User: What is the target, and where is the site?

Model: It is a phage-related protein, possibly a single domain of it. The site spans strands and neighbouring loops, mixing charged side chains with tryptophan and proline surfaces.

User: The target sequence is: MKMPKPVEFRGSALDDLRSFPSDARREAGHQIDQVQNGHEPADWKPMPTVGKGVREIRIRDAGDAFRVIYVAKLGDTVYILHCFQKKTQKTAKGDLHLAEQRYRDLLKELGR

The starting nanobody is: EVQLVESGGGLVQAGGSLRLSCVASGISSFSKVVAWYRQPPGNERDWVATISGSRTFYADSVKGRFTVSRDNAKNTLYLQMNSLEPEDTATYYCWDEEYDIWGQGTLVTVSS

Predicted starting complex, target first:
């Protein structure tokens, strides 16, 4: 029986996830749990502008769009880089920069 | 051991087409998620396309012109490149997410 990967929230990502409306937060938790168990999220896309292997989980709640940016192939841990509400069709530059900064910091910490 | 080898690069005039191949050896099949990247001369490696099972994703700069596909029986990843522009000039690399390995690259030069 395979054990699920541990999860680590970088920077303020856990607090940001906790600020989602309750249904969006529950769905995000479910999707993160799927990733920890080696499954793909239900709705995701690659986020290569943040880094290789980085993905975005896409969640809709009551007409609003929420995103969880993560990477799971840097070792035995699922790293949650950034969680945010998408306010426009295009991801804001600030959200991309924050996720990218956290990804670079993570690579330094892991010696990669 | 797992190795990726790209081929199919060459010199082509603008407006032309090329098909790149990436063959994996040392494994029975590519990982579910594999991608093409490219590195223009003097620049950083940029994402081009990703395939995950039957789902495909493309950089905006290549949408509608490039098609990623795979042939599991031949353990081969393809990139069909149409309507090539000089800005597509780069060394093209394939990447396997699970093994986190790159090929050696294949050079594509698009002349005006």
């Amino acid at each position: 029986m395979k054990m699920p990967k541990p999860v680590e929230f970088r920077g303020s990502a856990l607090d940001d996830l906790r600020s989602f409306p309750s249904d969006a937060r529950r769905e995000a938790g479910h999707q993160i749990d799927q990733v920890q168990n080696g499954h793909e999220p239900a709705d995701w896309k690659p986020m290569p502008t943040v880094g290789k292997g980085v993905r975005e989980i896409r969640i809709r709640d009551a007409g609003d769009a929420f995103r969880v940016i993560y990477v799971a192939k840097l070792g035995d841990t699922v790293y949650i880089l950034h969680c945010f509400q998408k306010k426009t069709q295009k991801t804001a530059k600030g959200d991309l920069h924050l996720a990218e900064q956290r990804y670079r910091d993570l690579l330094k910490e892991l010696g990669r | 051991e797992v190795q990726l080898v790209e081929s199919g690069g060459g010199l082509v005039q603008a407006g032309g087409s090329l098909r790149l191949s990436c063959v994996a050896s040392g494994i029975s099949s590519f990982s579910k998620v594999v991608a093409w990247y490219r590195q223009p001369p003097g620049n950083e490696r940029d994402w081009v396309a990703t395939i995950s099972g039957s789902r495909t994703f493309y950089a905006d700069s290549v949408k509608g012109r490039f098609t990623v596909s795979r042939d599991n029986a031949k353990n081969t990843l393809y990139l069909q490149m149409n309507s090539l522009e000089p800005e597509d000039t780069a060394t093209y690399y394939c990447w396997d997410e699970e093994y986190d390995i790159w090929g050696q690259g294949t050079l594509v030069t698009v002349s005006s």

Model: Numbering runs sequentially along each chain, without an antibody scheme. All structures and binding effects here are computed rather than measured, and may be mistaken. Each mutant is compared with the baseline, the best design so far.

User: Binder Arg55, in CDR2, rests on target Trp44 and hydrogen-bonds to its backbone. How does R55H rate?

Model: Beneficial, by prediction, so it becomes the baseline. His55 makes no lasting contact, while binder Lys32 now meets target Trp44, and binder Ser52 shifts to target Pro46. Removing the long arginine may let its neighbours settle differently.

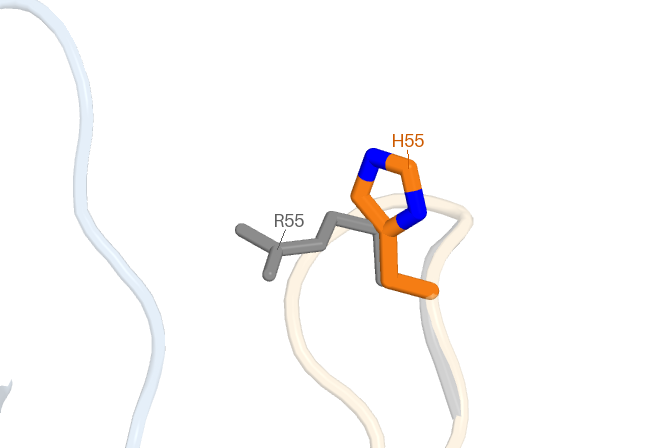
R55H has no target residue near enough to draw; close-ups show old side chains in gray, new ones in orange and target residues in blue. Here and below, any dashes link polar atoms that lie close in one sampled model; some don't hold up in repeat predictions, and the text doesn't count them.

User: Binder Ser52 touches target Pro46, and binder Trp95, in CDR3, lies against target Lys52. Would S52Y+W95F be stronger or weaker?

Model: Much weaker, the predictions suggest. No reliable pose emerges, and either replacement could be responsible.

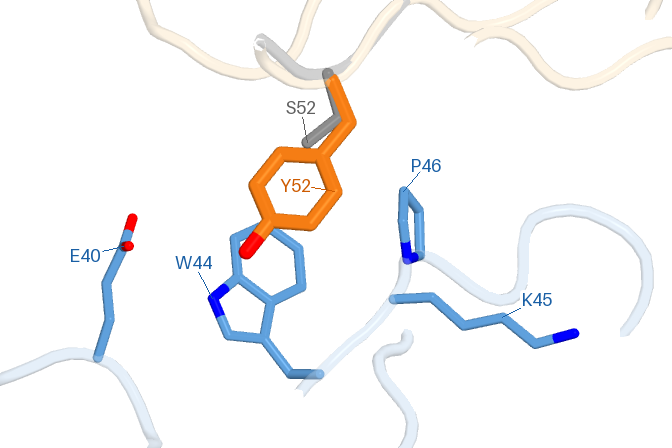
S52Y is shown with target Glu40, Trp44, Lys45 and Pro46.

User: Binder Lys32, in CDR1, forms a salt bridge with target Glu40 and touches Trp44. Does K32I+S52M, which also replaces the serine by target Pro46, at least match the baseline?

Model: No, it is predicted to fall far short, with no dependable placement. Isoleucine cannot form that salt bridge, but its effect is inseparable from the methionine's.

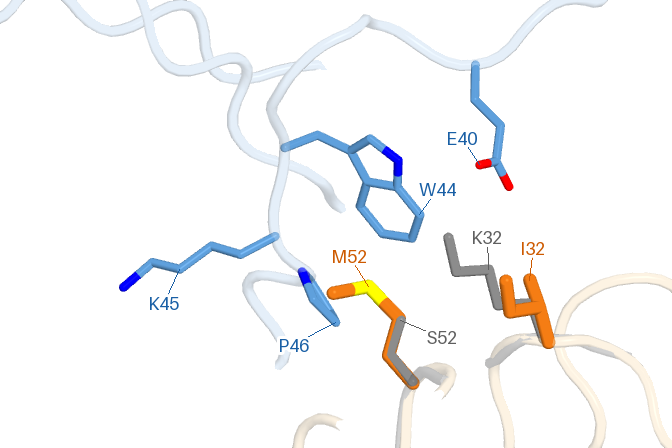
K32I+S52M is shown with target Glu40, Trp44, Lys45 and Pro46.

User: Rate W95I alone, replacing the binder ring against target Lys52.

Model: Very harmful, by prediction. The complex has no trustworthy pose. Isoleucine probably cannot replace the broad aromatic face that suits a lysine's long chain and positive charge.

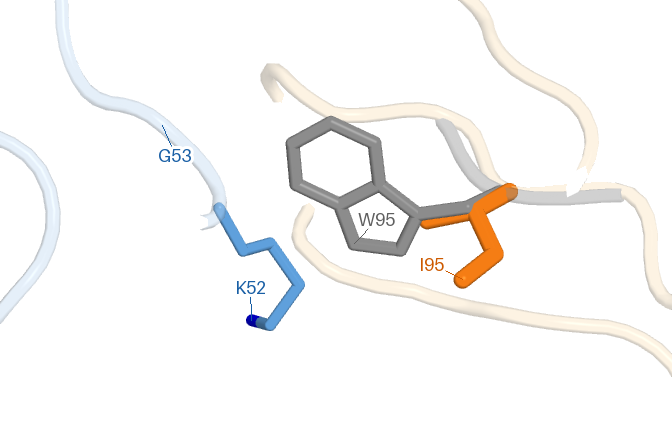
W95I is shown with target Lys52 and Gly53.

User: Binder Val33, in CDR1, sits against target Trp44. Is V33W a stronger or weaker candidate?

Model: Far weaker, as modelled. No convincing arrangement appears, perhaps because tryptophan overfills a space that fits valine.

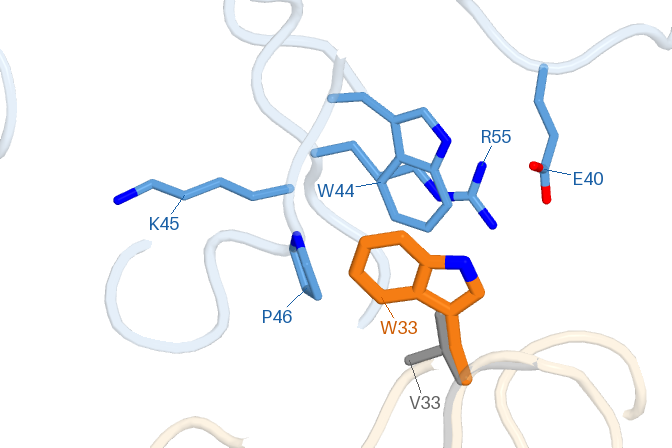
V33W is shown with target Glu40, Trp44, Lys45, Pro46 and Arg55.

User: I need something as good as the baseline. Does W95Y, at the binder's contact with target Lys52, clear that bar?

Model: No, it is expected to miss widely, and its pose is unresolved. Aromatic character alone seems insufficient; tryptophan's larger double ring probably matters.

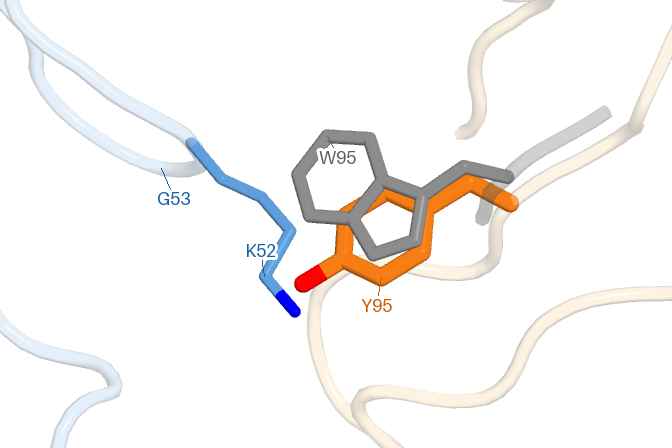
W95Y is shown with target Lys52 and Gly53.

User: How does K32E rate, given that binder Lys32 pairs with target Glu40 and touches Trp44?

Model: Strongly harmful, the prediction says. Glu32 puts a negative charge beside target Glu40, likely turning attraction into repulsion. A new hydrogen bond from binder Ser52 to that same glutamate does not compensate.

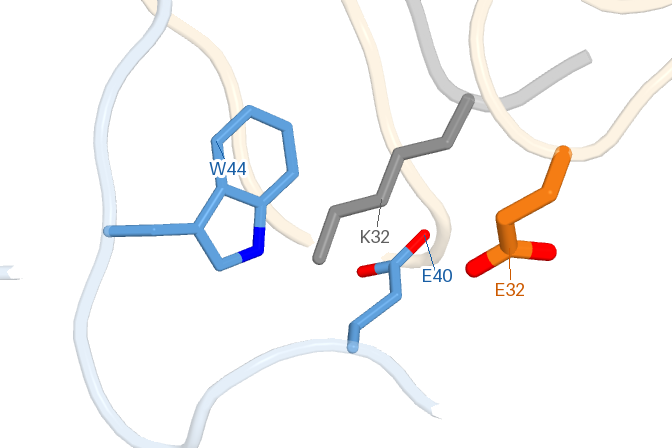
K32E is shown with target Glu40 and Trp44.

User: Binder Glu97, in CDR3, touches target Gly53 and forms a salt bridge with target Arg55. Would E97D be stronger or weaker?

Model: Weaker, by prediction. Asp97 keeps the bridge but leaves target Gly53, and the pairing of binder Lys32 with target Glu40 disappears. The shorter acid may have to shift the binder to reach its partner.

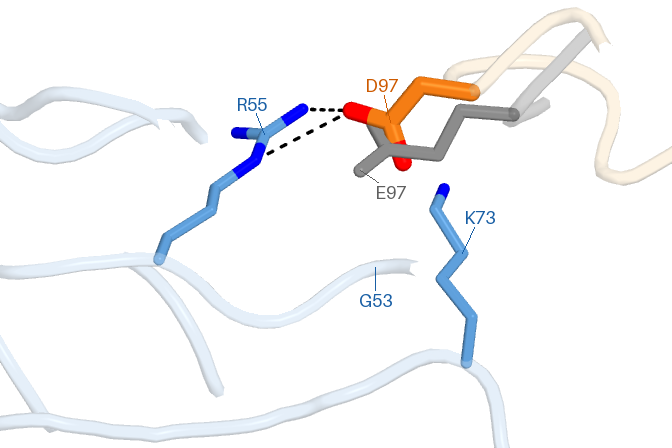
E97D is shown with target Gly53, Arg55 and Lys73.

User: Binder Phe57, in CDR2, covers target Lys45 and Pro46. Does F57W meet the bar?

Model: Yes, it is predicted to roughly match the baseline, which stays unchanged. Trp57 also reaches target Trp44, but binder Lys32 loses its contact there, so gains and losses may cancel.

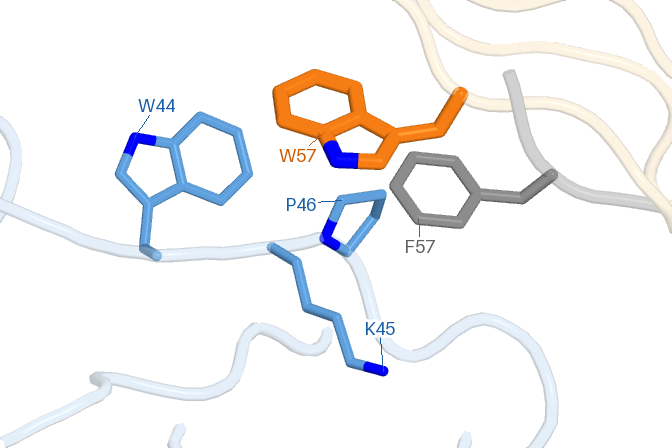
F57W is shown with target Trp44, Lys45 and Pro46.

User: Rate E97Y, replacing the binder glutamate that meets target Gly53 and Arg55.

Model: Severely harmful, as computed, and no credible pose is found. Tyrosine removes the charge that complements the arginine and may also crowd the site.

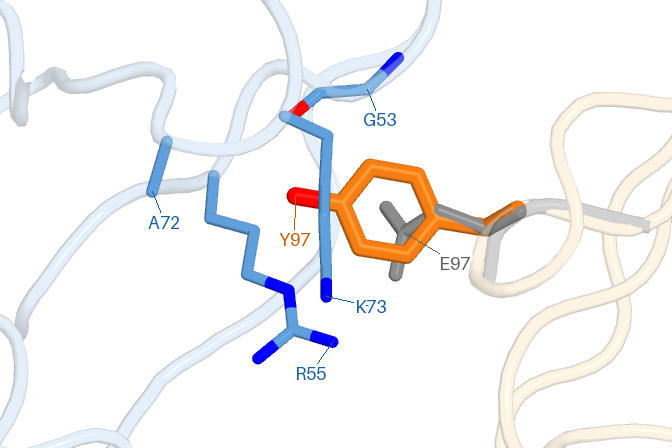
E97Y is shown with target Gly53, Arg55, Ala72 and Lys73.

User: Binder Phe30, in CDR1, has no consistent target contact. Would F30L be stronger or weaker?

Model: Stronger, the predictions indicate, and it joins R55H in the baseline. Leu30 makes no consistent contact either, and the bridge from binder Lys32 to target Glu40 is lost. The contacts do not explain this gain.

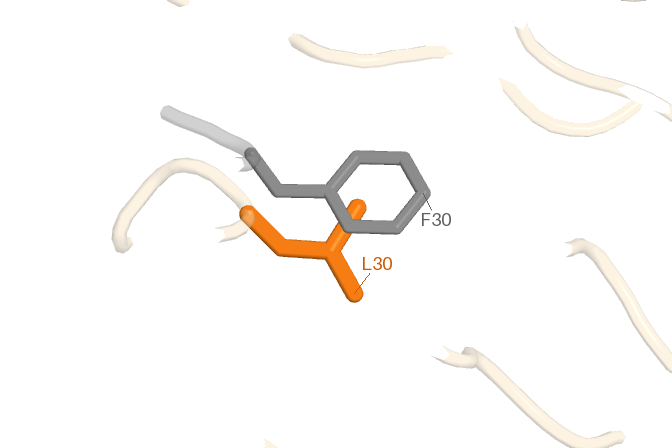
F30L is shown with no target residue close enough to draw.

User: Binder Ser52 touches target Pro46, while binder Glu98 has a salt bridge and a backbone hydrogen bond with target Lys73. Does S52Y+E98M clear the bar?

Model: Yes, it is predicted to surpass it, and both replacements are carried forward. Tyr52 lies across target Trp44, Lys45 and Pro46 and hydrogen-bonds to the Trp44 backbone. Met98 only grazes target Lys73, and binder Lys32 regains target Glu40. The tyrosine's coverage could explain the gain, but this pair cannot assign credit.

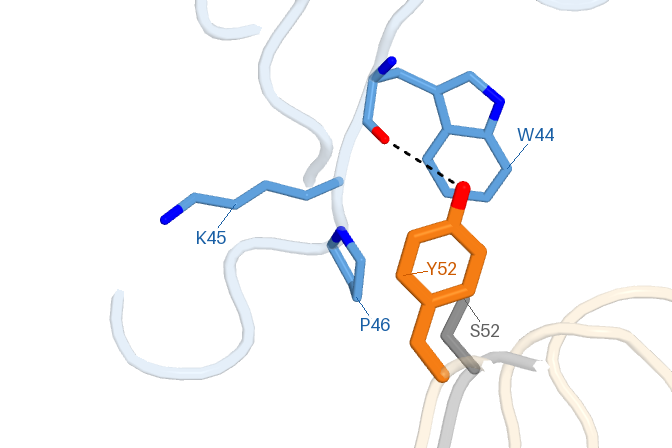
S52Y is shown with target Trp44, Lys45 and Pro46.

User: How does Y52S rate, removing that binder ring from target Trp44, Lys45 and Pro46 while keeping Met98?

Model: Harmful, by prediction. Serine retains only target Pro46, and binder Thr50 and Phe57 lose target Pro48. This isolates a benefit from tyrosine, probably through its ring and hydrogen bond. It also points to W95F as the earlier problem in S52Y+W95F, although the background differs.

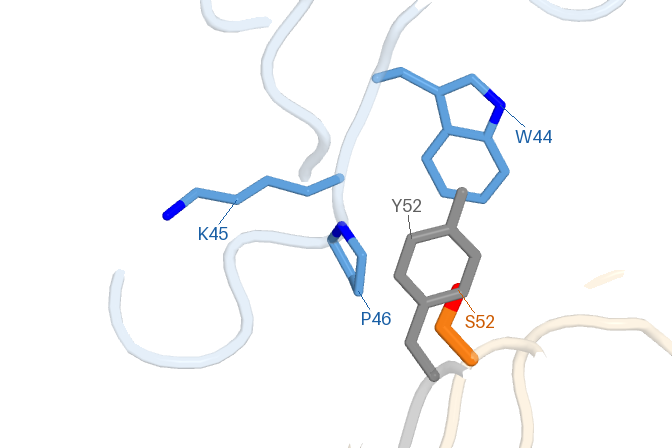
Y52S is shown with target Trp44, Lys45 and Pro46.

User: Binder Thr50 rests on target Pro48, and binder Glu97 pairs with target Arg55. Is T50S+E97D stronger or weaker?

Model: Much weaker, as modelled. Asp97 keeps its partner and adds a salt bridge and backbone hydrogen bond with target Lys73, but Ser50 scarcely reaches target Pro48, and binder Phe57 leaves it. Lost proline packing may add to the cost seen with E97D alone.

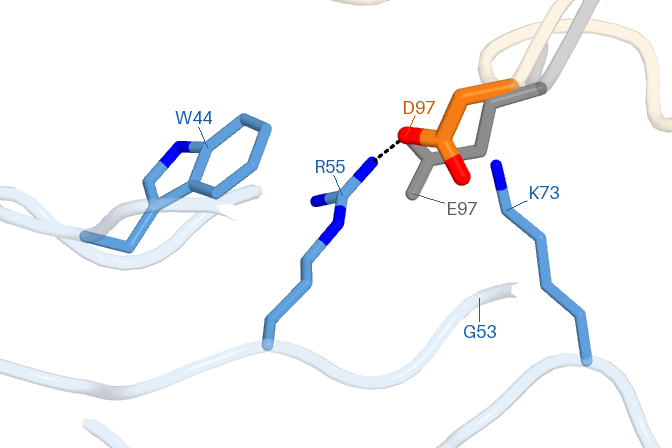
E97D is shown with target Trp44, Gly53, Arg55 and Lys73.

User: Does K32L+W95N hold up, replacing the binder's partners for target Glu40 and Lys52, respectively?

Model: No, it is predicted to fall far below the baseline, without a reliable pose. Losing Trp95 could be enough, so leucine's own effect is unknown.

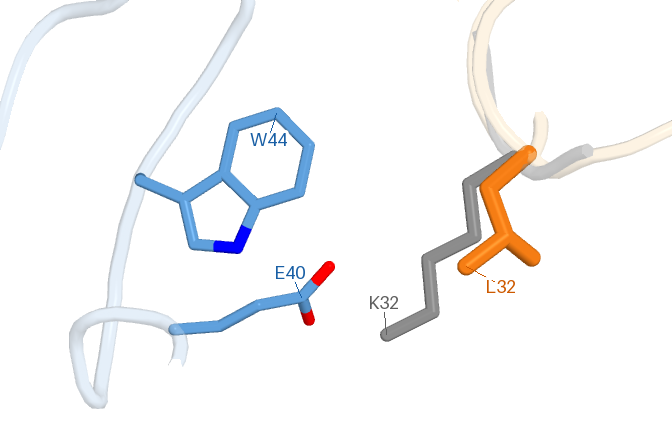
K32L is shown with target Glu40 and Trp44.

User: Rate T50V+Y52I, where binder Thr50 touches target Pro48 and binder Tyr52 spans target Trp44 to Pro46.

Model: Very harmful, by prediction, with no well-defined pose. Both replacements remove a hydroxyl, and isoleucine also gives up the flat ring. Either could contribute.

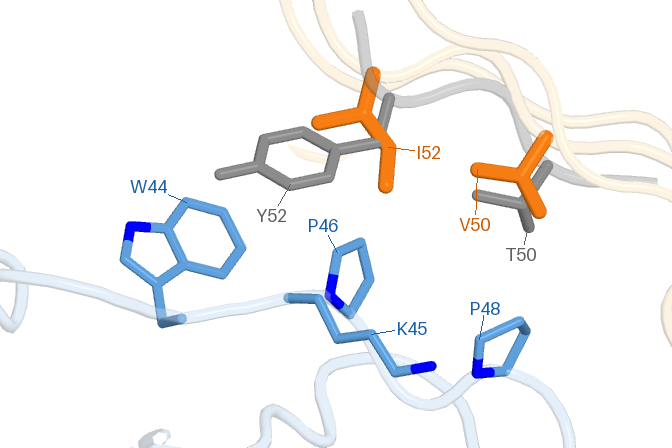
T50V+Y52I is shown with target Trp44, Lys45, Pro46 and Pro48.

User: Which design comes out best?

Model: F30L+S52Y+R55H+E98M, which is predicted to be far better than the start, with moderate confidence in its interface.

Its sequence is: EVQLVESGGGLVQAGGSLRLSCVASGISSLSKVVAWYRQPPGNERDWVATIYGSHTFYADSVKGRFTVSRDNAKNTLYLQMNSLEPEDTATYYCWDEMYDIWGQGTLVTVSS

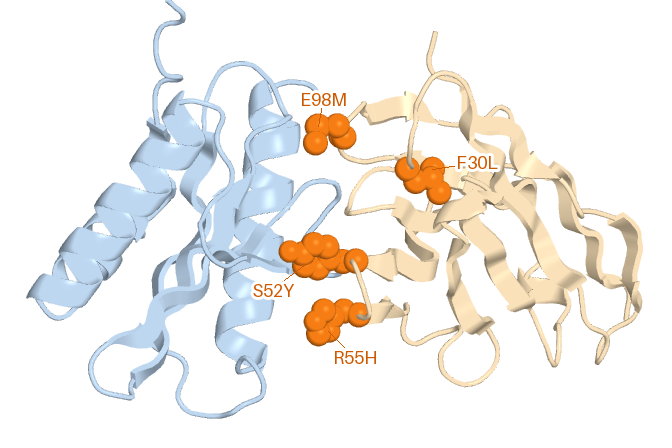
The final complex shows the target in pale blue, the binder in pale orange and the changed side chains as orange spheres.

User: What does this target want from a binder?

Model: The predictions favor broad packing over the target's stretch from Trp44 to Pro48. On the binder, that means tyrosine at 52 with its hydrogen bond, phenylalanine or tryptophan at 57, and compact Val33, supported by Trp47 and Thr50.

They also favor binder Trp95 against target Lys52, which binder Tyr37 and Trp102 help surround and binder Asp100 pairs with. Binder Glu97 suits target Arg55, and binder Lys32 suits target Glu40, though that last bridge seems dispensable. Binder His55 and Leu30 are favored without steady target contacts, while Met98's own contribution is unsettled.

The predictions argue against smaller side chains at binder position 95, tryptophan at 33, an acid at 32, and shortening Glu97 or swapping it for a neutral ring.